The target was a virion structural protein, possibly a single domain of it.

Target sequence: MIIKLSPYAPLPGSDERLVLARVGEVLTVNGQSFDFTPLPEGGELPAEAIGSEWFAGPVVRREGRLEFSLRLPLADGASAAARFPEPMLIEADGPVELPR

Starting nanobody (VHH), numbered sequentially along the chain: DVQLQASGGGSVQAGGSLRLSCVASQNLSFSAALGWYRQVPGSQRERVALIWFRYIEYAGSVEGRFTISRDNAKNSIYLQMNNLKPEDSAVYYCRARGRGDYWGQGTQVTVSS

All structures and outcomes below came from a structure prediction model, and none was tested by experiment.

Round 1 made the replacement R97W in CDR3. Carrying it, the binder was predicted to interact with the target more strongly than the starting design did. Arginine and tryptophan both lay against target P38, and binder R99 now also reached target V26. An aromatic ring stacks well on proline, which may explain the gain. This variant became the reference, the best design so far and the basis for further replacements.

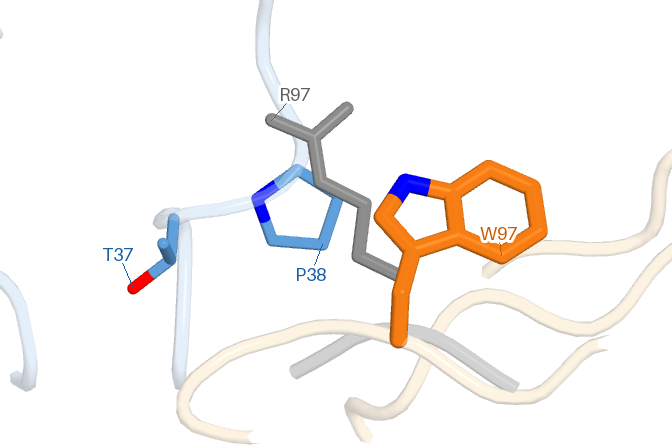
R97W beside target T37 and P38, with the old side chain in gray, the new one in orange and target residues in blue. The close-ups each come from a single predicted structure, whose polar contacts are dashed; the discussion ignores those that don't recur across predictions.

Round 2 tested F30H in CDR1, and the modelled interface bound about as well as the reference. Phenylalanine had rested on target Q32, S33 and F34. Histidine stayed against Q32 and F34 and hydrogen-bonded to the backbone of S33, so a smaller, more polar ring seemed an even trade. The reference kept F30.

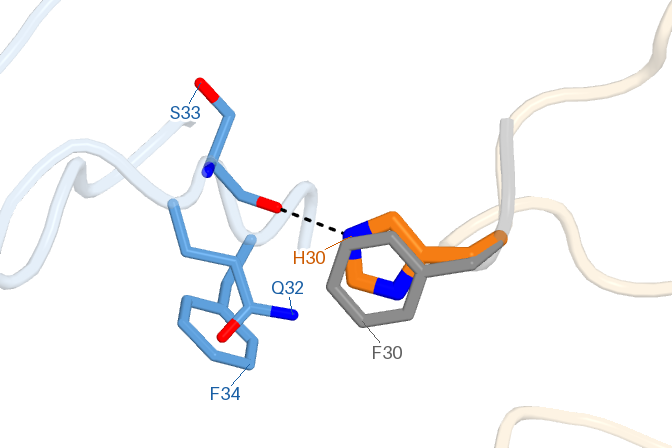
F30H with target Q32, S33 and F34.

In round 3, the CDR1 replacement S31D compromised predicted affinity. Serine had touched target F34 and D35 and hydrogen-bonded to the D35 backbone. Aspartate preserved that bond but lost F34 and brought its negative charge close to that of D35. Repulsion was the likely cost, and a new hydrogen bond from the backbone of binder G98 to target T37 did not make up for it.

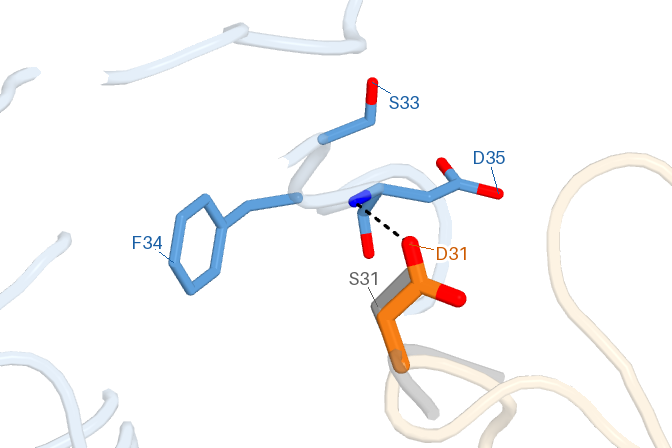
S31D with target S33, F34 and D35.

Round 4 brought F53M into CDR2, where it left computed binding essentially unaltered. Methionine met the same hydrophobic patch as phenylalanine, formed by target F34, F36, L45 and I50. Elsewhere, binder F30 slipped off target Q32 and S33, and binder R99 no longer packed against target D35. The patch apparently accepted a flexible nonpolar chain in place of a ring, but with no advantage, F53 stayed.

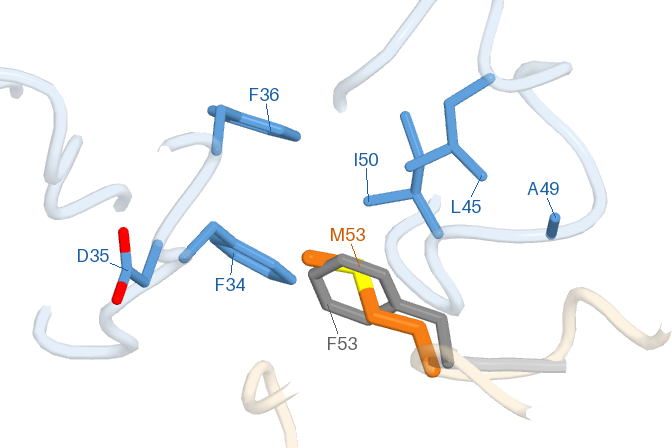
F53M among target F34, D35, F36, L45, A49 and I50.

Introduced in round 5, F30L gave a predicted affinity below that of the reference. Leucine made no lasting contact with the target, whereas phenylalanine had covered Q32, S33 and F34. Binder S31 gained a hydrogen bond to the backbone of target S33, while binder R99 lost its packing on target D35. Since histidine had been tolerated, a flat ring seemed to matter more here than hydrophobicity alone.

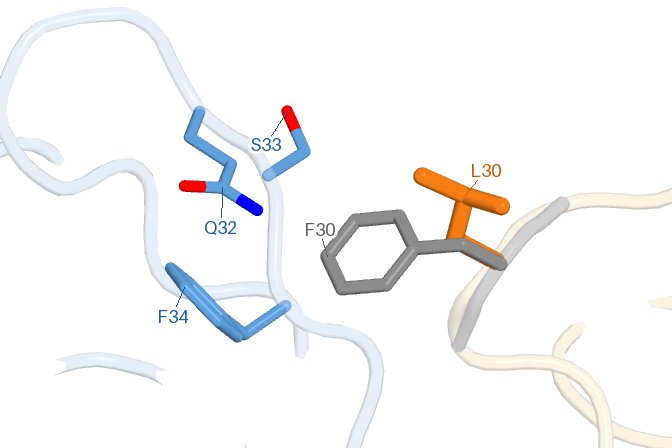
F30L with target Q32, S33 and F34.

Round 6 tried R99Y in CDR3. With this replacement, the computed interaction was far weaker than that of the reference. Arginine had lain against target V26 and D35, with its backbone hydrogen-bonded to D35. The model could not place the variant with confidence, leaving no new contacts to examine. A bulky, rigid ring may have fitted poorly beside D35.

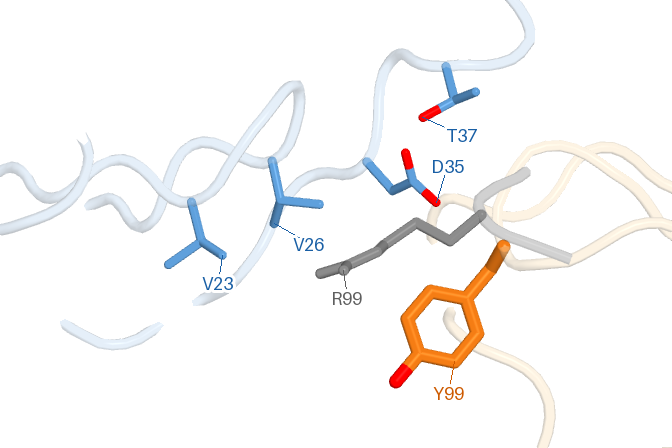
R99Y overlaid on the earlier design's pose, with target V23, V26, D35 and T37.

For the Y55H variant of round 7, the interface was predicted to bind worse. This CDR2 residue touched target L45 both before and after, so the contacts alone did not explain the loss. Histidine, being smaller and more polar than tyrosine, may have been a poorer partner for leucine.

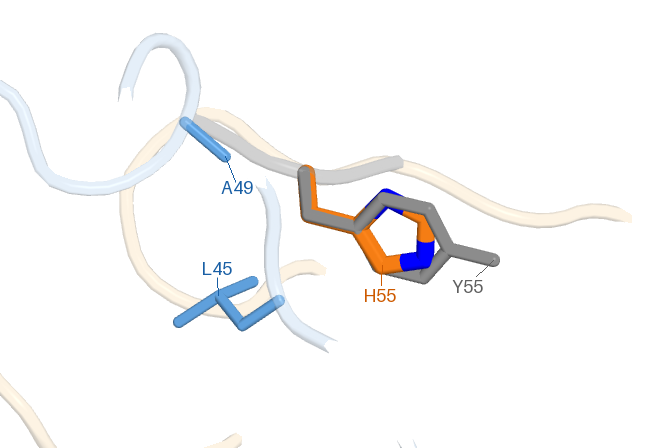
Y55H with target L45 and A49.

In round 8, R54Y in CDR2 sharply lowered the modelled affinity. Arginine had packed against target A49 and G51, and a backbone-to-backbone hydrogen bond had joined it to A49, which lies in a short helix. No reliable binding position emerged for the variant, so the cause remained uncertain. The result cautioned that a position bonded through its backbone can still be sensitive to its side chain.

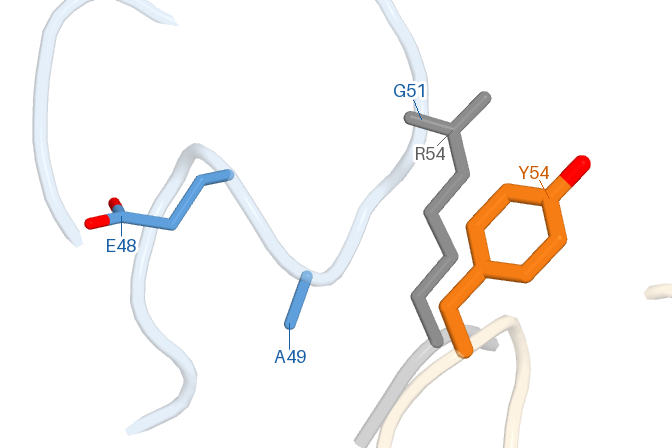
R54Y with target E48, A49 and G51.

Round 9 made the replacement R99K, which did not appreciably change predicted binding. Lysine kept the backbone hydrogen bond to target D35 but gave up arginine's packing against V26 and D35. That packing therefore seemed to contribute little. The reference remained the R97W design.

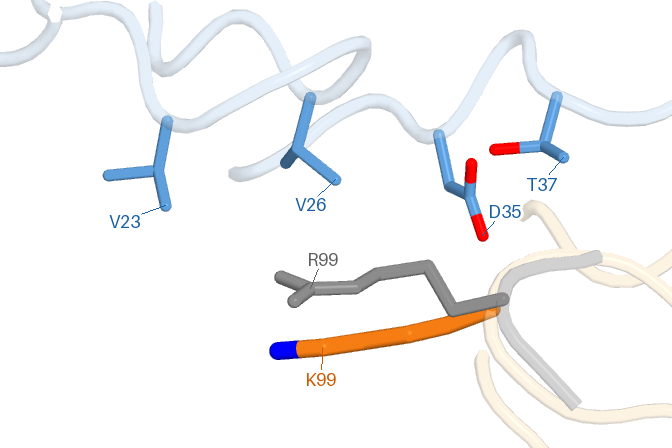
R99K with target V23, V26, D35 and T37.

In round 10, R99T gave an improved affinity in the prediction. Threonine also gave up the packing against target V26 and D35 and kept the backbone bond, but it added a side-chain hydrogen bond to D35. Lysine had shortened the contact list without any gain, so the well-placed hydroxyl was the likeliest source of the benefit. Positive charge was evidently not required beside this aspartate. R97W/R99T became the reference.

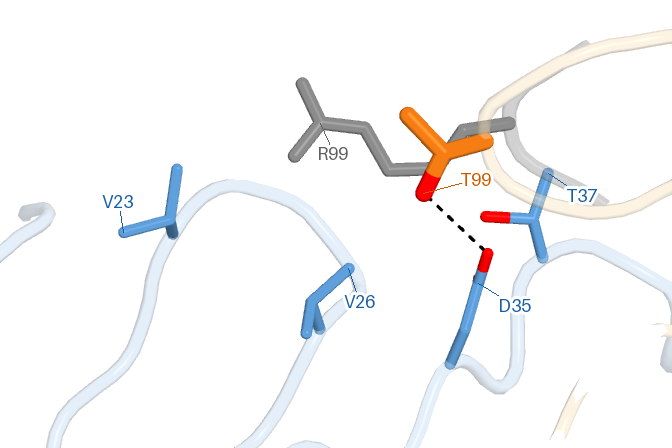
R99T with target V23, V26, D35 and T37.

Round 11 turned to L34V in the binder's CDR1. The variant was expected to interact more weakly than the reference. Neither leucine nor valine made steady contact with the target, so the interface offered no direct explanation. A shorter, beta-branched side chain might have changed the internal packing that supported the loops.

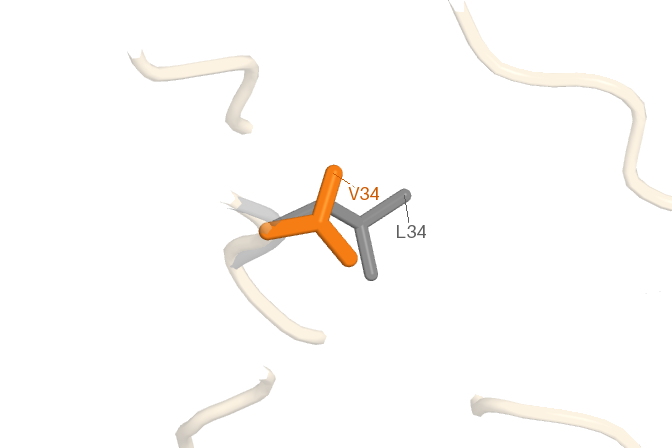
L34V in the binder, with no target residue near enough to draw.

With S31R in round 12, the modelled interface bound far worse. Serine had sat against target F34 and D35, bonded to the D35 backbone, whereas the arginine variant had no dependable pose. Opposite charges might have seemed a good match, but both aspartate and arginine had now done worse than serine. This suggested a site that needed a small, neutral side chain.

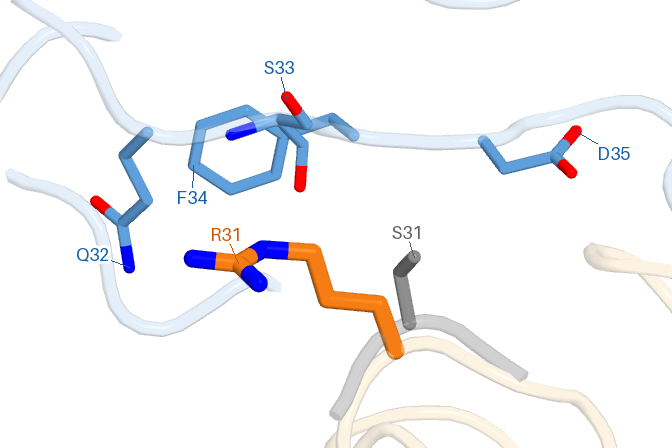
S31R with target Q32, S33, F34 and D35.

Round 13 repeated R54Y, now on the R97W/R99T reference, and it compromised predicted affinity, though less severely than in round 8. This time a pose was obtained. Tyrosine preserved the backbone bond to target A49 and the packing on A49 and G51, and it also reached I50. However, binder F30 lost its hold on target Q32, S33 and F34. Accommodating the ring may have shifted the binder, trading a local gain for a larger loss in another loop.

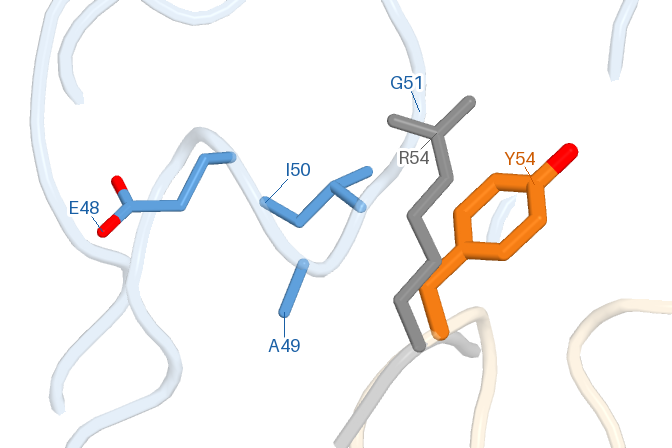
R54Y with target E48, A49, I50 and G51.

In round 14, Y55W reduced computed binding. Tryptophan kept tyrosine's contact with target L45 and extended to P46 and A49, so the contacts gave no evident reason for the decline. With both a smaller and a larger ring faring worse, tyrosine appeared the best fit of those tried. Touching more of the target had not been enough.

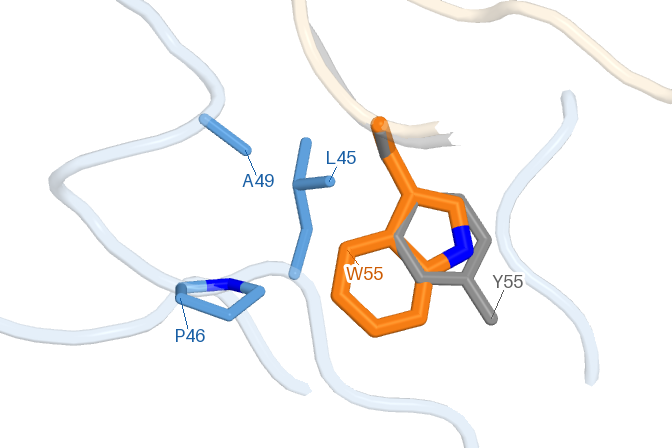
Y55W with target L45, P46 and A49.

Round 15 introduced G100N into CDR3, and the predicted affinity rose. Neither glycine nor asparagine had a stable contact with the target, so any effect was presumably indirect. Replacing glycine restricts backbone freedom, which might have steadied the loop bearing binder W97 and T99. The reference became R97W/R99T/G100N.

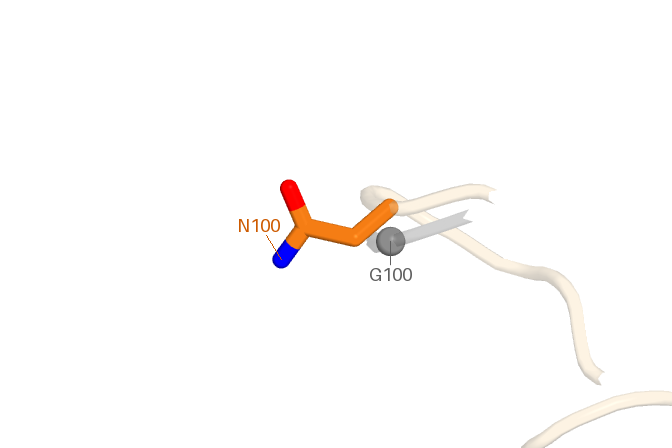
G100N in the binder, with no target residue near enough to draw.

Round 16 tested R54N, with which the binder formed a weaker modelled interaction than the reference. In that reference, arginine packed on target A49 and shared a backbone hydrogen bond with it. Asparagine retained both and added a side-chain bond to the A49 backbone, so the contacts did not account for the loss. Tyrosine and asparagine both lack arginine's charge, and a longer-range attraction to the acidic target, perhaps to nearby E48, was one possible explanation.

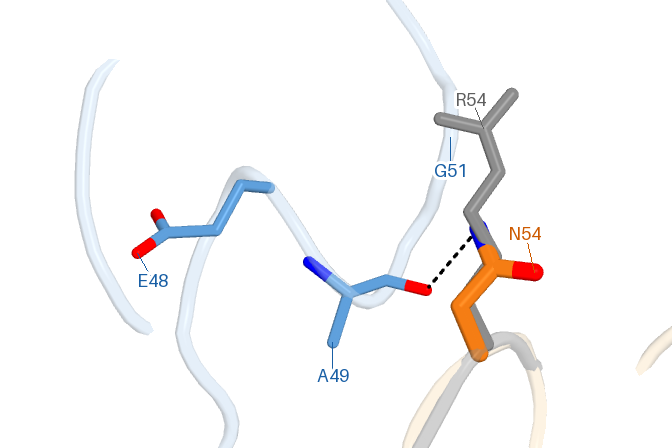
R54N with target E48, A49 and G51.

For W52R in CDR2, examined in round 17, the predicted interface bound much more poorly. Tryptophan had spread across target F36, P38, L39 and L45, and without it the model found no convincing placement for the binder. Arginine probably could not cover this nonpolar surface as the indole had, and burying its charge there would be costly.

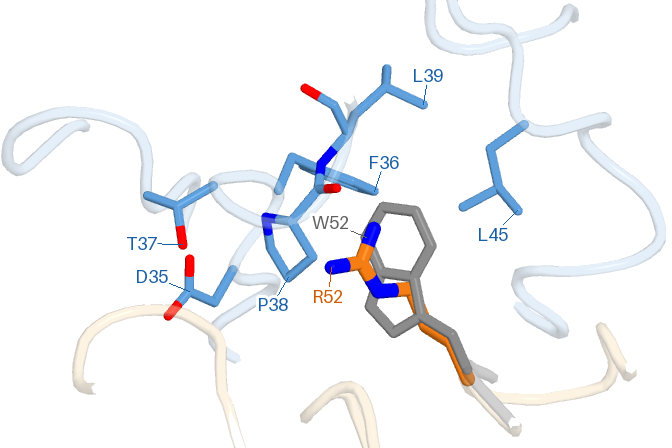
W52R overlaid on the earlier design's pose, with target D35, F36, T37, P38, L39 and L45.

In round 18, the CDR3 replacement G98T greatly lowered the expected affinity. Glycine had only grazed target D35, T37 and P38. Threonine packed against D35, and binder S31 gained a hydrogen bond to the backbone of target S33, neither of which explained so large a drop. The loop may have needed glycine to pass close to the target, or to adopt a backbone shape that threonine resists.

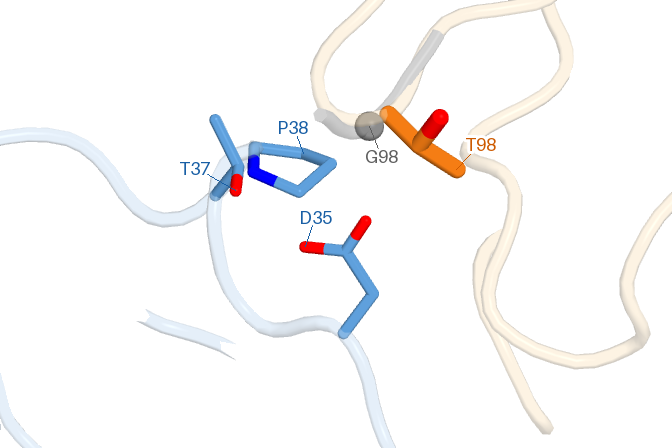
G98T with target D35, T37 and P38.

In round 19, W52D reduced predicted binding by a wide margin. As with arginine, no trustworthy pose remained to compare with tryptophan's packing on target F36, P38, L39 and L45. Aspartate is both short and charged, and so a poor match for such a surface. That either charge did so badly pointed to a need for nonpolar bulk.

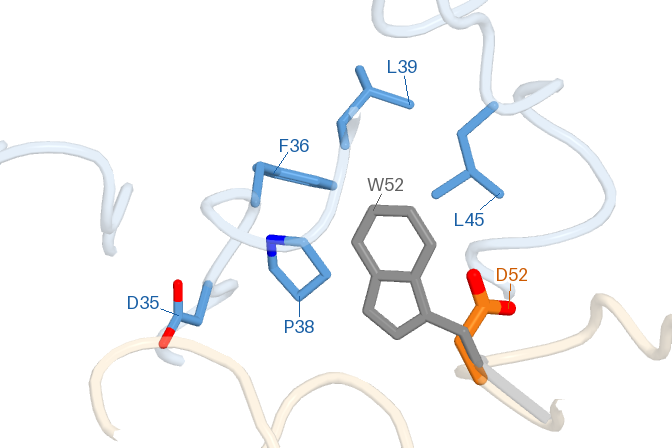
W52D overlaid on the earlier design's pose, with target D35, F36, P38, L39 and L45.

The best design overall was R97W/R99T/G100N. It was predicted to bind far better than the starting nanobody, although confidence in its modelled interface was only moderate.

Final sequence: DVQLQASGGGSVQAGGSLRLSCVASQNLSFSAALGWYRQVPGSQRERVALIWFRYIEYAGSVEGRFTISRDNAKNSIYLQMNNLKPEDSAVYYCRAWGTNDYWGQGTQVTVSS

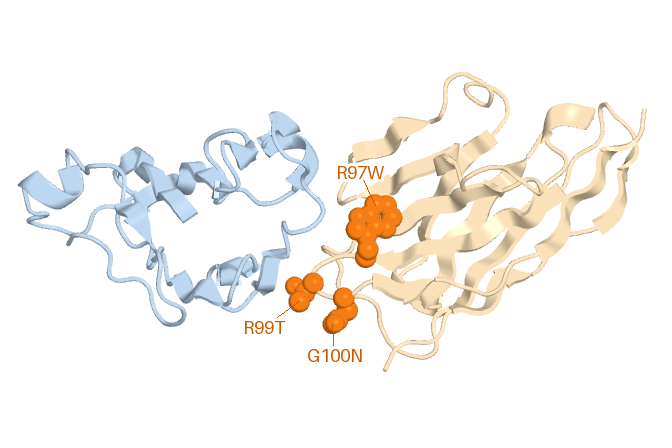
The whole final complex, with the target in pale blue, the binder in pale orange and the side chains that differ from the start as orange spheres.

Taken together, the predictions favored large nonpolar side chains over the target surface formed by F34, F36, P38, L39, L45 and I50. Binder W52 was central to this, position 53 accepted phenylalanine or methionine, and tyrosine did best at 55. Target P38, which also met binder A33, favored tryptophan over arginine at 97. Along the target strand from Q32 to F34, binder position 30 needed a flat ring, either phenylalanine or histidine.

Around target D35, the predictions favored small hydroxyl side chains that could form hydrogen bonds, namely binder S31 and T99. Position 54 bonded to target A49 through its backbone yet did best as arginine. Among binder positions with little or no contact, the model preferred leucine at 34, glycine at 98 and asparagine at 100.

The choices to avoid, by these predictions, were charged residues at binder positions 31 and 52, leucine at 30, valine at 34, tyrosine at 54 or 99, asparagine at 54, a smaller or larger ring at 55, and added bulk at 98. Extra contacts were a poor guide unless the side chain also suited its site and left the rest of the interface in place.